Target, a barstar (barnase inhibitor) domain-containing protein from Cyanobacteriota, possibly one domain of it: MEQITAQPGTKVFYLDGKKINSKQTFLKQAAEAMEIPTYFGANWDAFDECITDLTWCPAQRYVILYNHADIFAQAEPTQYQIALDILNSAKEYWEANHIPLKFLVINK

Starting nanobody (VHH): EVQLVESGGGLVQPGRSLTLSCAASGFIFDDDAMGWYRQAPGKQRELVAAIQDWVMLYADSVKGRFTISRDNAKNSIYLQMNSLRPEDTALYYCAAGRTFLNWDYWGQGTQVTVSS

The predicted pose of the binder on its target:
């Protein structure tokens, strides 16, 4: 079991892939990690809006750590690819706003 | 070609400290992942600590005793090992890769032995 630490000004969103084997569980775990303060529609459009908003958890930089991502990737590969596309689009959005967002896969 | 060279290992008494260094030669990006693994005889290689960007990972067994750091100007990472215990005895390997825990390059290792 690893312990995660981060430099000041960094917001880390941790996704425990052992709890993620579907679109539904991915959206649930992502909403919990991002501490979404209001209702969250469990759909990809809502997730895309939240990951490109983040006004409730401002930071100098964002990191998404996704552990055991292969479980979701193997169980629902098409849905997993949609999640990746949204995360990649969010990275581009934030970089254009001069705030780095990194998506880091750990432990396949 | 990337080469990783570890140094700083040795024989120390329990409770003492060591600093390991790993210098990368060749092409390593500032935002590549680097880390330390260790392998004791007869055991599987295990993560000790890793660093990428602004995030550090530590194995539970080294919590609060070991600190990883990185100096991009020198293409190097370090492992400060405090309060060493006999169970820390192992061959310590440096690793590097494009992303956390997906390692493309490994060093030859430096031996750390903790005994009375």
């Amino acid at each position: 079991m690893e312990q995660i630490t981060a430099q000041p000004g960094t917001k880390v969103f941790y996704l425990d892939g052992k709890k993620i084997n579907s679109k539904q569980t991915f959206l649930k775990q992502a909403a919990e990690a991002m501490e979404i303060p209001t209702y969250f529609g469990a759909n990809w459009d809502a997730f895309d809006e939240c990951i490109t908003d983040l006004t409730w958890c401002p930071a100098q930089r964002y990191v998404i750590l996704y552990n055991h991502a292969d479980i979701f990737a193997q169980a629902e590969p098409t849905q997993y690819q949609i999640a990746l596309d949204i995360l990649n689009s969010a990275k581009e959005y934030w970089e254009a706003n001069h705030i780095p967002l990194k998506f880091l896969v750990i432990n396949k | 070609e990337v080469q990783l060279v570890e140094s700083g290992g040795g024989l120390v008494q329990p409770g003492r400290s060591l600093t390991l260094s790993c210098a990368a030669s060749g092409f390593i990006f500032d935002d590549d992942a680097m880390g330390w693994y260790r392998q004791a005889p007869g055991k599987q290689r295990e993560l000790v600590a890793a660093i990428q960007d602004w995030v550090m990972l530590y194995a539970d067994s080294v919590k609060g005793r070991f600190t990883i750091s990185r100096d991009n100007a020198k293409n190097s990472i370090y492992l400060q090992m405090n309060s060493l215990r006999p169970e820390d005895t192992a061959l310590y390997y440096c690793a590097a890769g494009r992303t956390f825990l997906n390692w493309d390059y490994w060093g030859q290792g430096t031996q750390v032995t903790v005994s009375s």

Residues are numbered sequentially along each chain, not by an antibody scheme. The site centred on the target's N-terminal strand and its strands around Val63 and Leu104. In the binder's CDR2, Trp54, Met56 and Tyr58 made backbone hydrogen bonds with target Gln7, Thr5 and Gln3. Binder Trp54 also lay against a patch formed by target Gln7, Thr10, Arg61, Val63, Pro100 and Lys102, while CDR3 touched target Ile106 and Asn107.

All structures and effects on binding described here came from prediction, not laboratory measurement. Each variant was compared with the working design, the best one so far.

## Variant 1

V55S and M56L in CDR2 sharply decreased predicted affinity. Val55 had touched target Val63, and Met56 target Ala6. The variant could not be placed reliably, so lost hydrophobic contact is only a possible explanation.

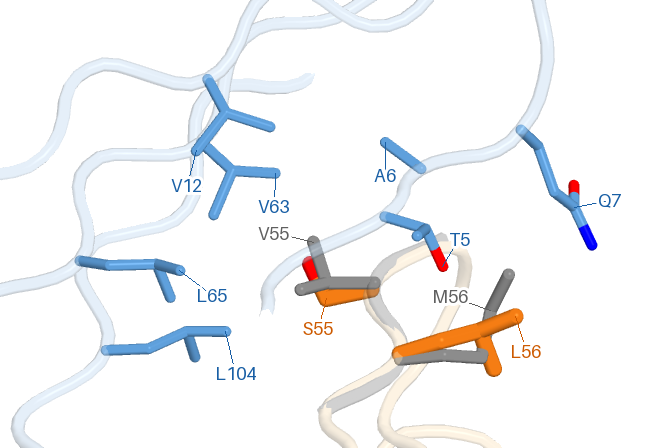
V55S and M56L laid onto the earlier pose near target Thr5, Ala6 and Val63, with old side chains gray, new ones orange and target residues blue. Here and below, any dashes link polar atoms that lie close in one sampled model; a bond that most other predictions lack is treated as absent in the text.

## Variant 2

With W54F and M56T in CDR2 and R98L in CDR3, computed binding went down steeply. The first two replacements shrank side chains along the paired strand, whereas Arg98 had lacked a steady partner. No dependable pose emerged to explain the loss.

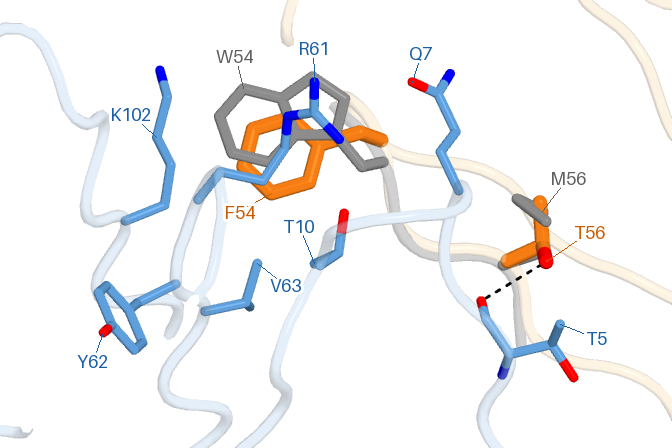
W54F and M56T beside target Thr5, Gln7 and Arg61.

## Variant 3

Y58R in CDR2, with F100S and L101Y in CDR3, was predicted to boost binding, and all three entered the working design. The pose shifted. Phe100 and Leu101 had rested on target Ile106; Ser100 now hydrogen-bonded to the backbone of target Phe103 and Val105, and Tyr101 lay against those residues and Leu84. Arg58 kept the backbone bond to target Gln3 and added another hydrogen bond there. The small serine may have let CDR3 approach the strand, though its effect was not isolated.

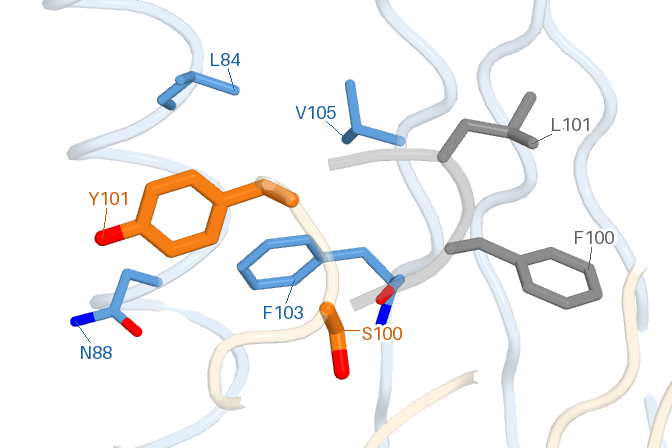
F100S and L101Y near target Leu84, Phe103 and Val105, with the old binder laid onto the new pose.

## Variant 4

Predicted affinity decreased greatly with M56Y, R58L and Y101W. The strand pairing slipped: Leu58 bonded to target Thr5 instead of Gln3, and Tyr56 and Trp54 lacked the earlier backbone pairings. Trp101 also missed target Leu84, which tyrosine had reached. The altered register probably contributed.

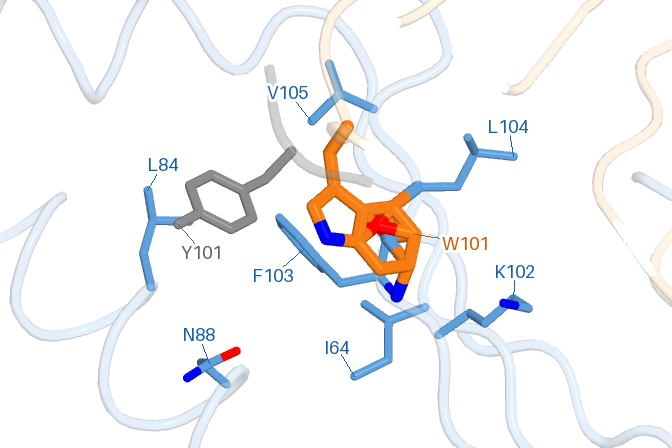
Y101W among target Leu84, Phe103, Leu104 and Val105.

## Variant 5

D31W in CDR1, with W54E and L57Y in CDR2, sent computed binding far down. Trp31 gave up aspartate's salt bridges to target Lys91 and Lys102. Glu54 retained only target Gln7 from the tryptophan's patch, suggesting that a carboxylate covers this surface poorly. Tyr57 gained a hydrogen bond to target Asn67, apparently too little to compensate.

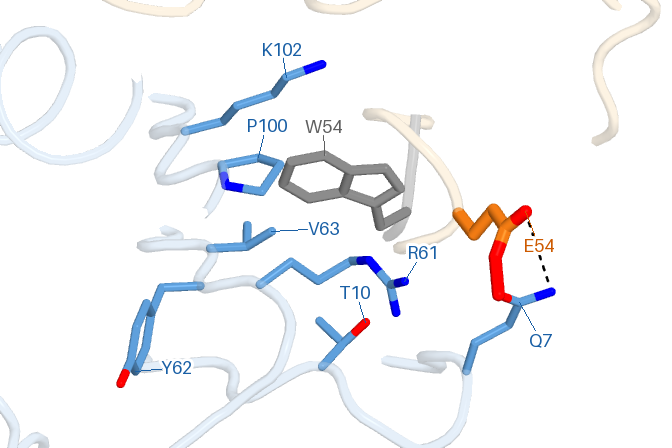
W54E facing target Gln7, Arg61, Val63 and Pro100.

## Variant 6

M56T and R58I increased predicted affinity and were carried forward. Both positions kept their backbone bonds to target Thr5 and Gln3, although methionine's packing and arginine's extra hydrogen bond disappeared. Binder Lys63 gained a bond to the backbone of target Met1. Threonine and isoleucine are β-branched and favor extended strands, so they may have steadied the pairing.

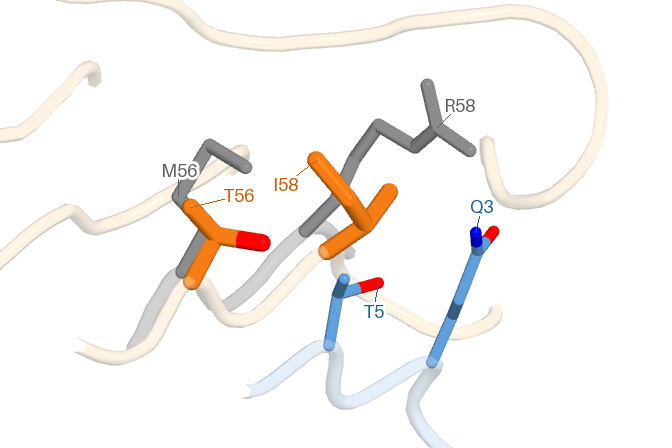
M56T and R58I opposite target Thr5 and Gln3.

## Variant 7

A59K in CDR2, with Y101V and W103L in CDR3, left computed binding about level, and none was kept. Val101 held target Val105 but lost Leu84, Phe103 and Asn107. Lys59, like alanine, only grazed target Glu2, and Leu103 lost a faint contact with target Ile106. New bonds from binder Asn102 to the backbone of target Val105 and Asn107 may have offset the losses.

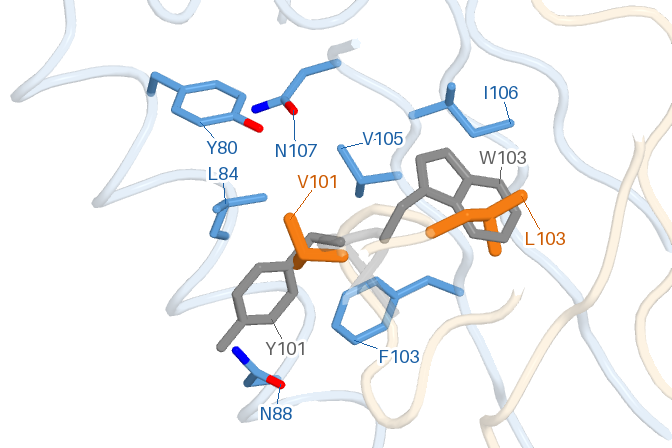
Y101V and W103L near target Leu84, Val105 and Ile106.

## Variant 8

Together, I58Y, S100F and Y101D were predicted to diminish binding severely. Ser100 and Tyr101 had held CDR3 against target Phe103 and Val105. A bulky ring at position 100 might obstruct that approach, but the variant's placement was too uncertain to tell.

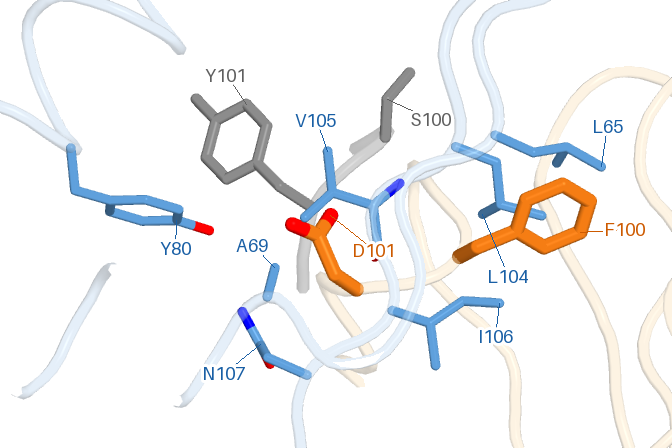
S100F and Y101D laid onto the earlier pose near target Tyr80, Val105 and Ile106.

## Variant 9

Computed binding went down markedly after L57I, I58L and Y101F. Ile57 added contact with target Ile106, and Leu58 kept the bond to target Gln3. Phe101 stayed on target Leu84 and Phe103 but exchanged Val105 and Asn107 for Asn88. These modest differences do not readily explain so large a loss.

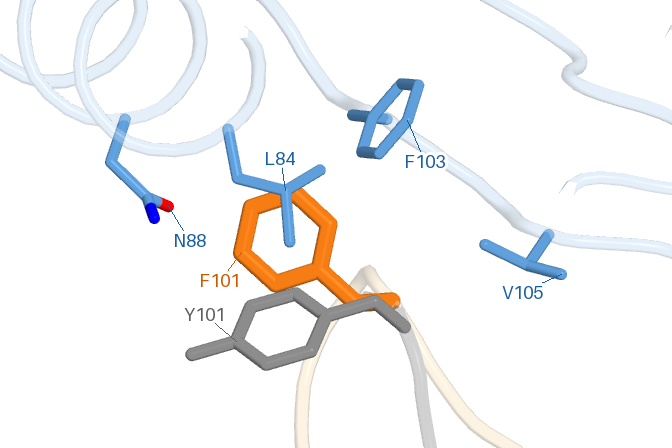
Y101F beside target Leu84, Asn88, Phe103 and Val105.

## Variant 10

The replacements Q52W, W54V and Y101D decreased predicted affinity. In CDR2, Trp52 spread beyond glutamine's partner, target Leu104, onto neighbors including Val63 and Leu65. However, Val54 reached only target Gln7 and Arg61, and Asp101 found no steady partner. Added bulk at 52 seemingly could not make up for the two lost rings.

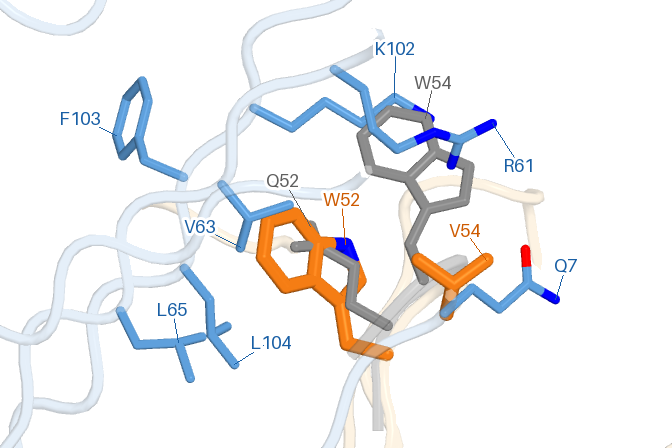
Q52W and W54V near target Gln7, Arg61, Val63 and Leu104.

## Variant 11

Q52G, I58K and A59V, all in CDR2, were predicted to diminish binding strongly. Gly52 lost the contact with target Leu104, while Lys58 stayed paired with target Gln3 and Val59 merely brushed target Glu2. Binder Lys63 lost its bond to target Met1. Glycine's flexibility may also have loosened the loop.

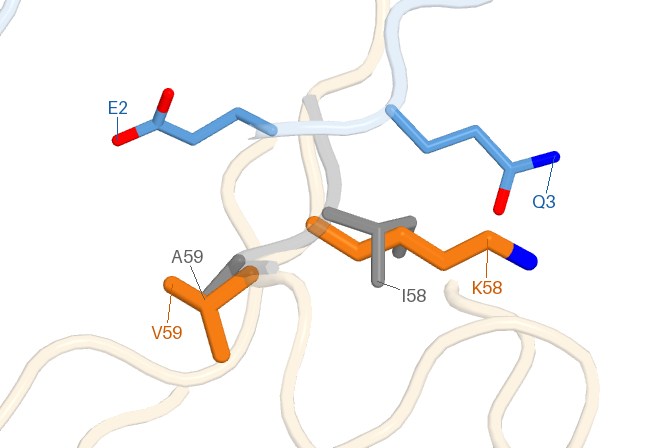
I58K and A59V alongside target Glu2 and Gln3.

## Variant 12

A large decrease in predicted affinity followed W54F, I58Y and S100F. The pose shifted, and Phe100 sat on target Ile106 without serine's bonds to target Phe103 and Val105. Phe54 and Tyr58 preserved their backbone pairing, though Phe54 covered less of its patch and binder Asp53 lost its salt bridge to target Lys102. Losing the CDR3 bonds plausibly mattered.

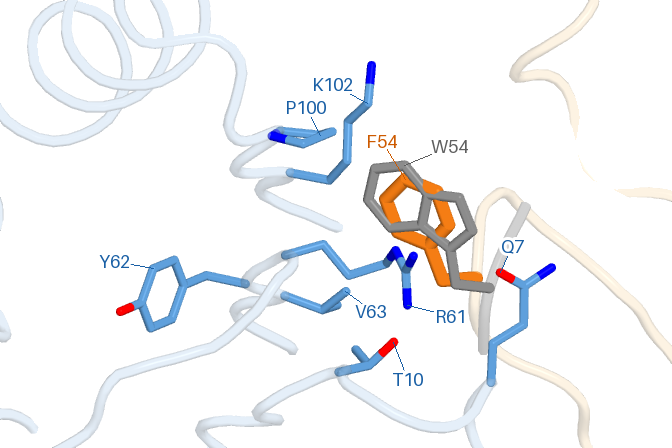
W54F against target Arg61, Val63, Pro100 and Lys102.

## Variant 13

With D53H, L57Y and Y101W, computed binding went far down. In CDR2, His53 bonded to target Gln7 but lacked aspartate's salt bridge to target Lys102. Tyr57 again reached target Asn67, while Trp101 traded target Val105 and Asn107 for Asn88. Either the lost charge pair or the looser hold on the target's last strand could have contributed.

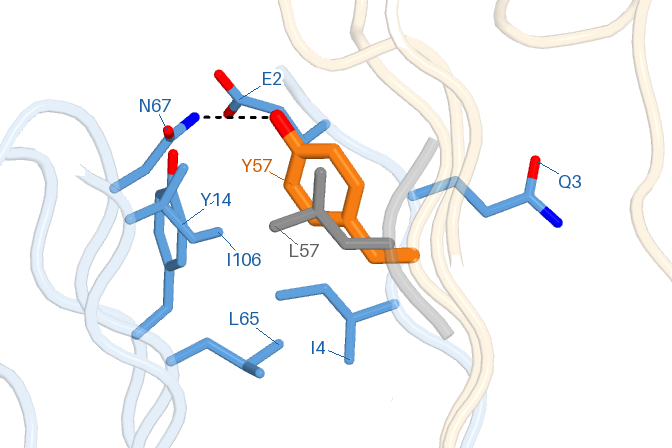
L57Y near target Glu2, Leu65 and Asn67.

## Variant 14

With W54F, R98L and Y101D, computed binding went up, and this became the working design. Phe54 retained much of tryptophan's patch, and Leu98 reached target Leu104, where arginine had made no lasting contact. Asp101 stayed against target Leu84 and Val105 and hydrogen-bonded to target Tyr80 and Asn107, although it and Ser100 left target Phe103. Each replacement had appeared in a poorer variant, so their value probably depended on the surrounding residues.

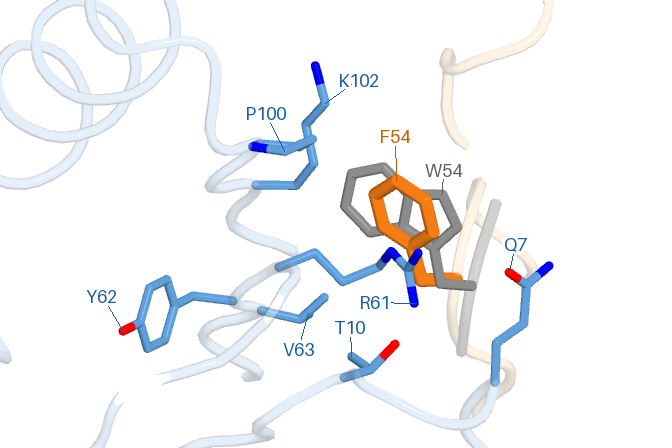
W54F against target Thr10, Arg61, Val63 and Pro100.

## Variant 15

Q52R, F54K and T56M greatly decreased predicted affinity. Lys54 touched only target Gln7, losing the backbone bond and the ring's packing. Arg52 met target Leu104 as binder Leu98 lost it, and Met56 remained paired with target Thr5. Extra positive charge may be unwelcome near target Arg61 and Lys102.

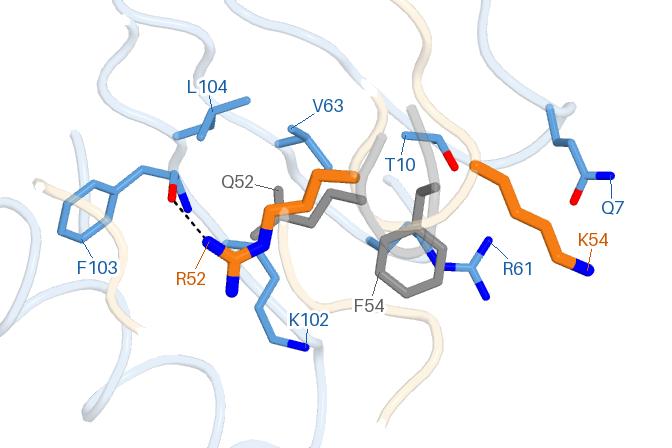
Q52R and F54K near target Gln7, Arg61, Lys102 and Leu104.

## Variant 16

F54Y, L98F and D101K were predicted to diminish binding. Tyr54 gained target Lys102 but left Val63 and Pro100. Phe98 lost target Leu104, and Lys101 kept none of aspartate's contacts. All three may have fitted less well, but their shares could not be separated.

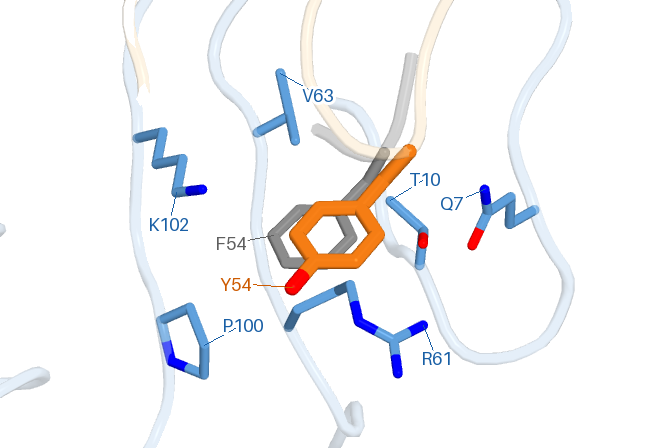
F54Y among target Thr10, Arg61, Val63 and Lys102.

## Final design

Variant 14 was the best overall, with predicted affinity far above the start and a confidently modelled interface. It carried W54F, M56T, Y58I, R98L, F100S and L101D.

Final sequence: EVQLVESGGGLVQPGRSLTLSCAASGFIFDDDAMGWYRQAPGKQRELVAAIQDFVTLIADSVKGRFTISRDNAKNSIYLQMNSLRPEDTALYYCAAGLTSDNWDYWGQGTQVTVSS

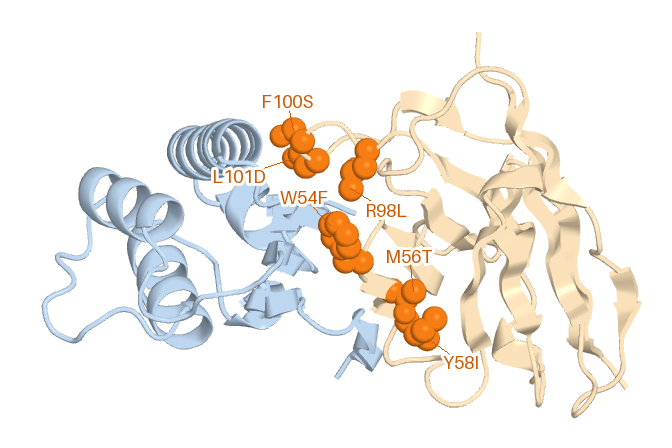
The whole final complex, with the target pale blue, the binder pale orange and side chains that differ from the start as orange spheres.

## What the predictions favor

The predictions favored a CDR2 strand paired through binder positions 54, 56 and 58 with target Gln7, Thr5 and Gln3. Position 54 did best as phenylalanine or tryptophan, covering the patch around target Val63 and Pro100, with β-branched threonine and isoleucine at 56 and 58. Binder Val55 added hydrophobic contact, and Asp31 a salt bridge to target Lys102.

In CDR3, the favored combination was leucine at 98 against target Leu104, a small serine at 100, and aspartate at 101 bonding to target Tyr80 and Asn107. Tyrosine also served at 101, mainly through packing.

Computed binding went down in variants with a charged or small residue at 54, phenylalanine restored at 100, tryptophan at 101, or any tested replacement of binder Gln52 or Leu57. These are the choices to avoid, with the caution that each was tried only alongside other replacements.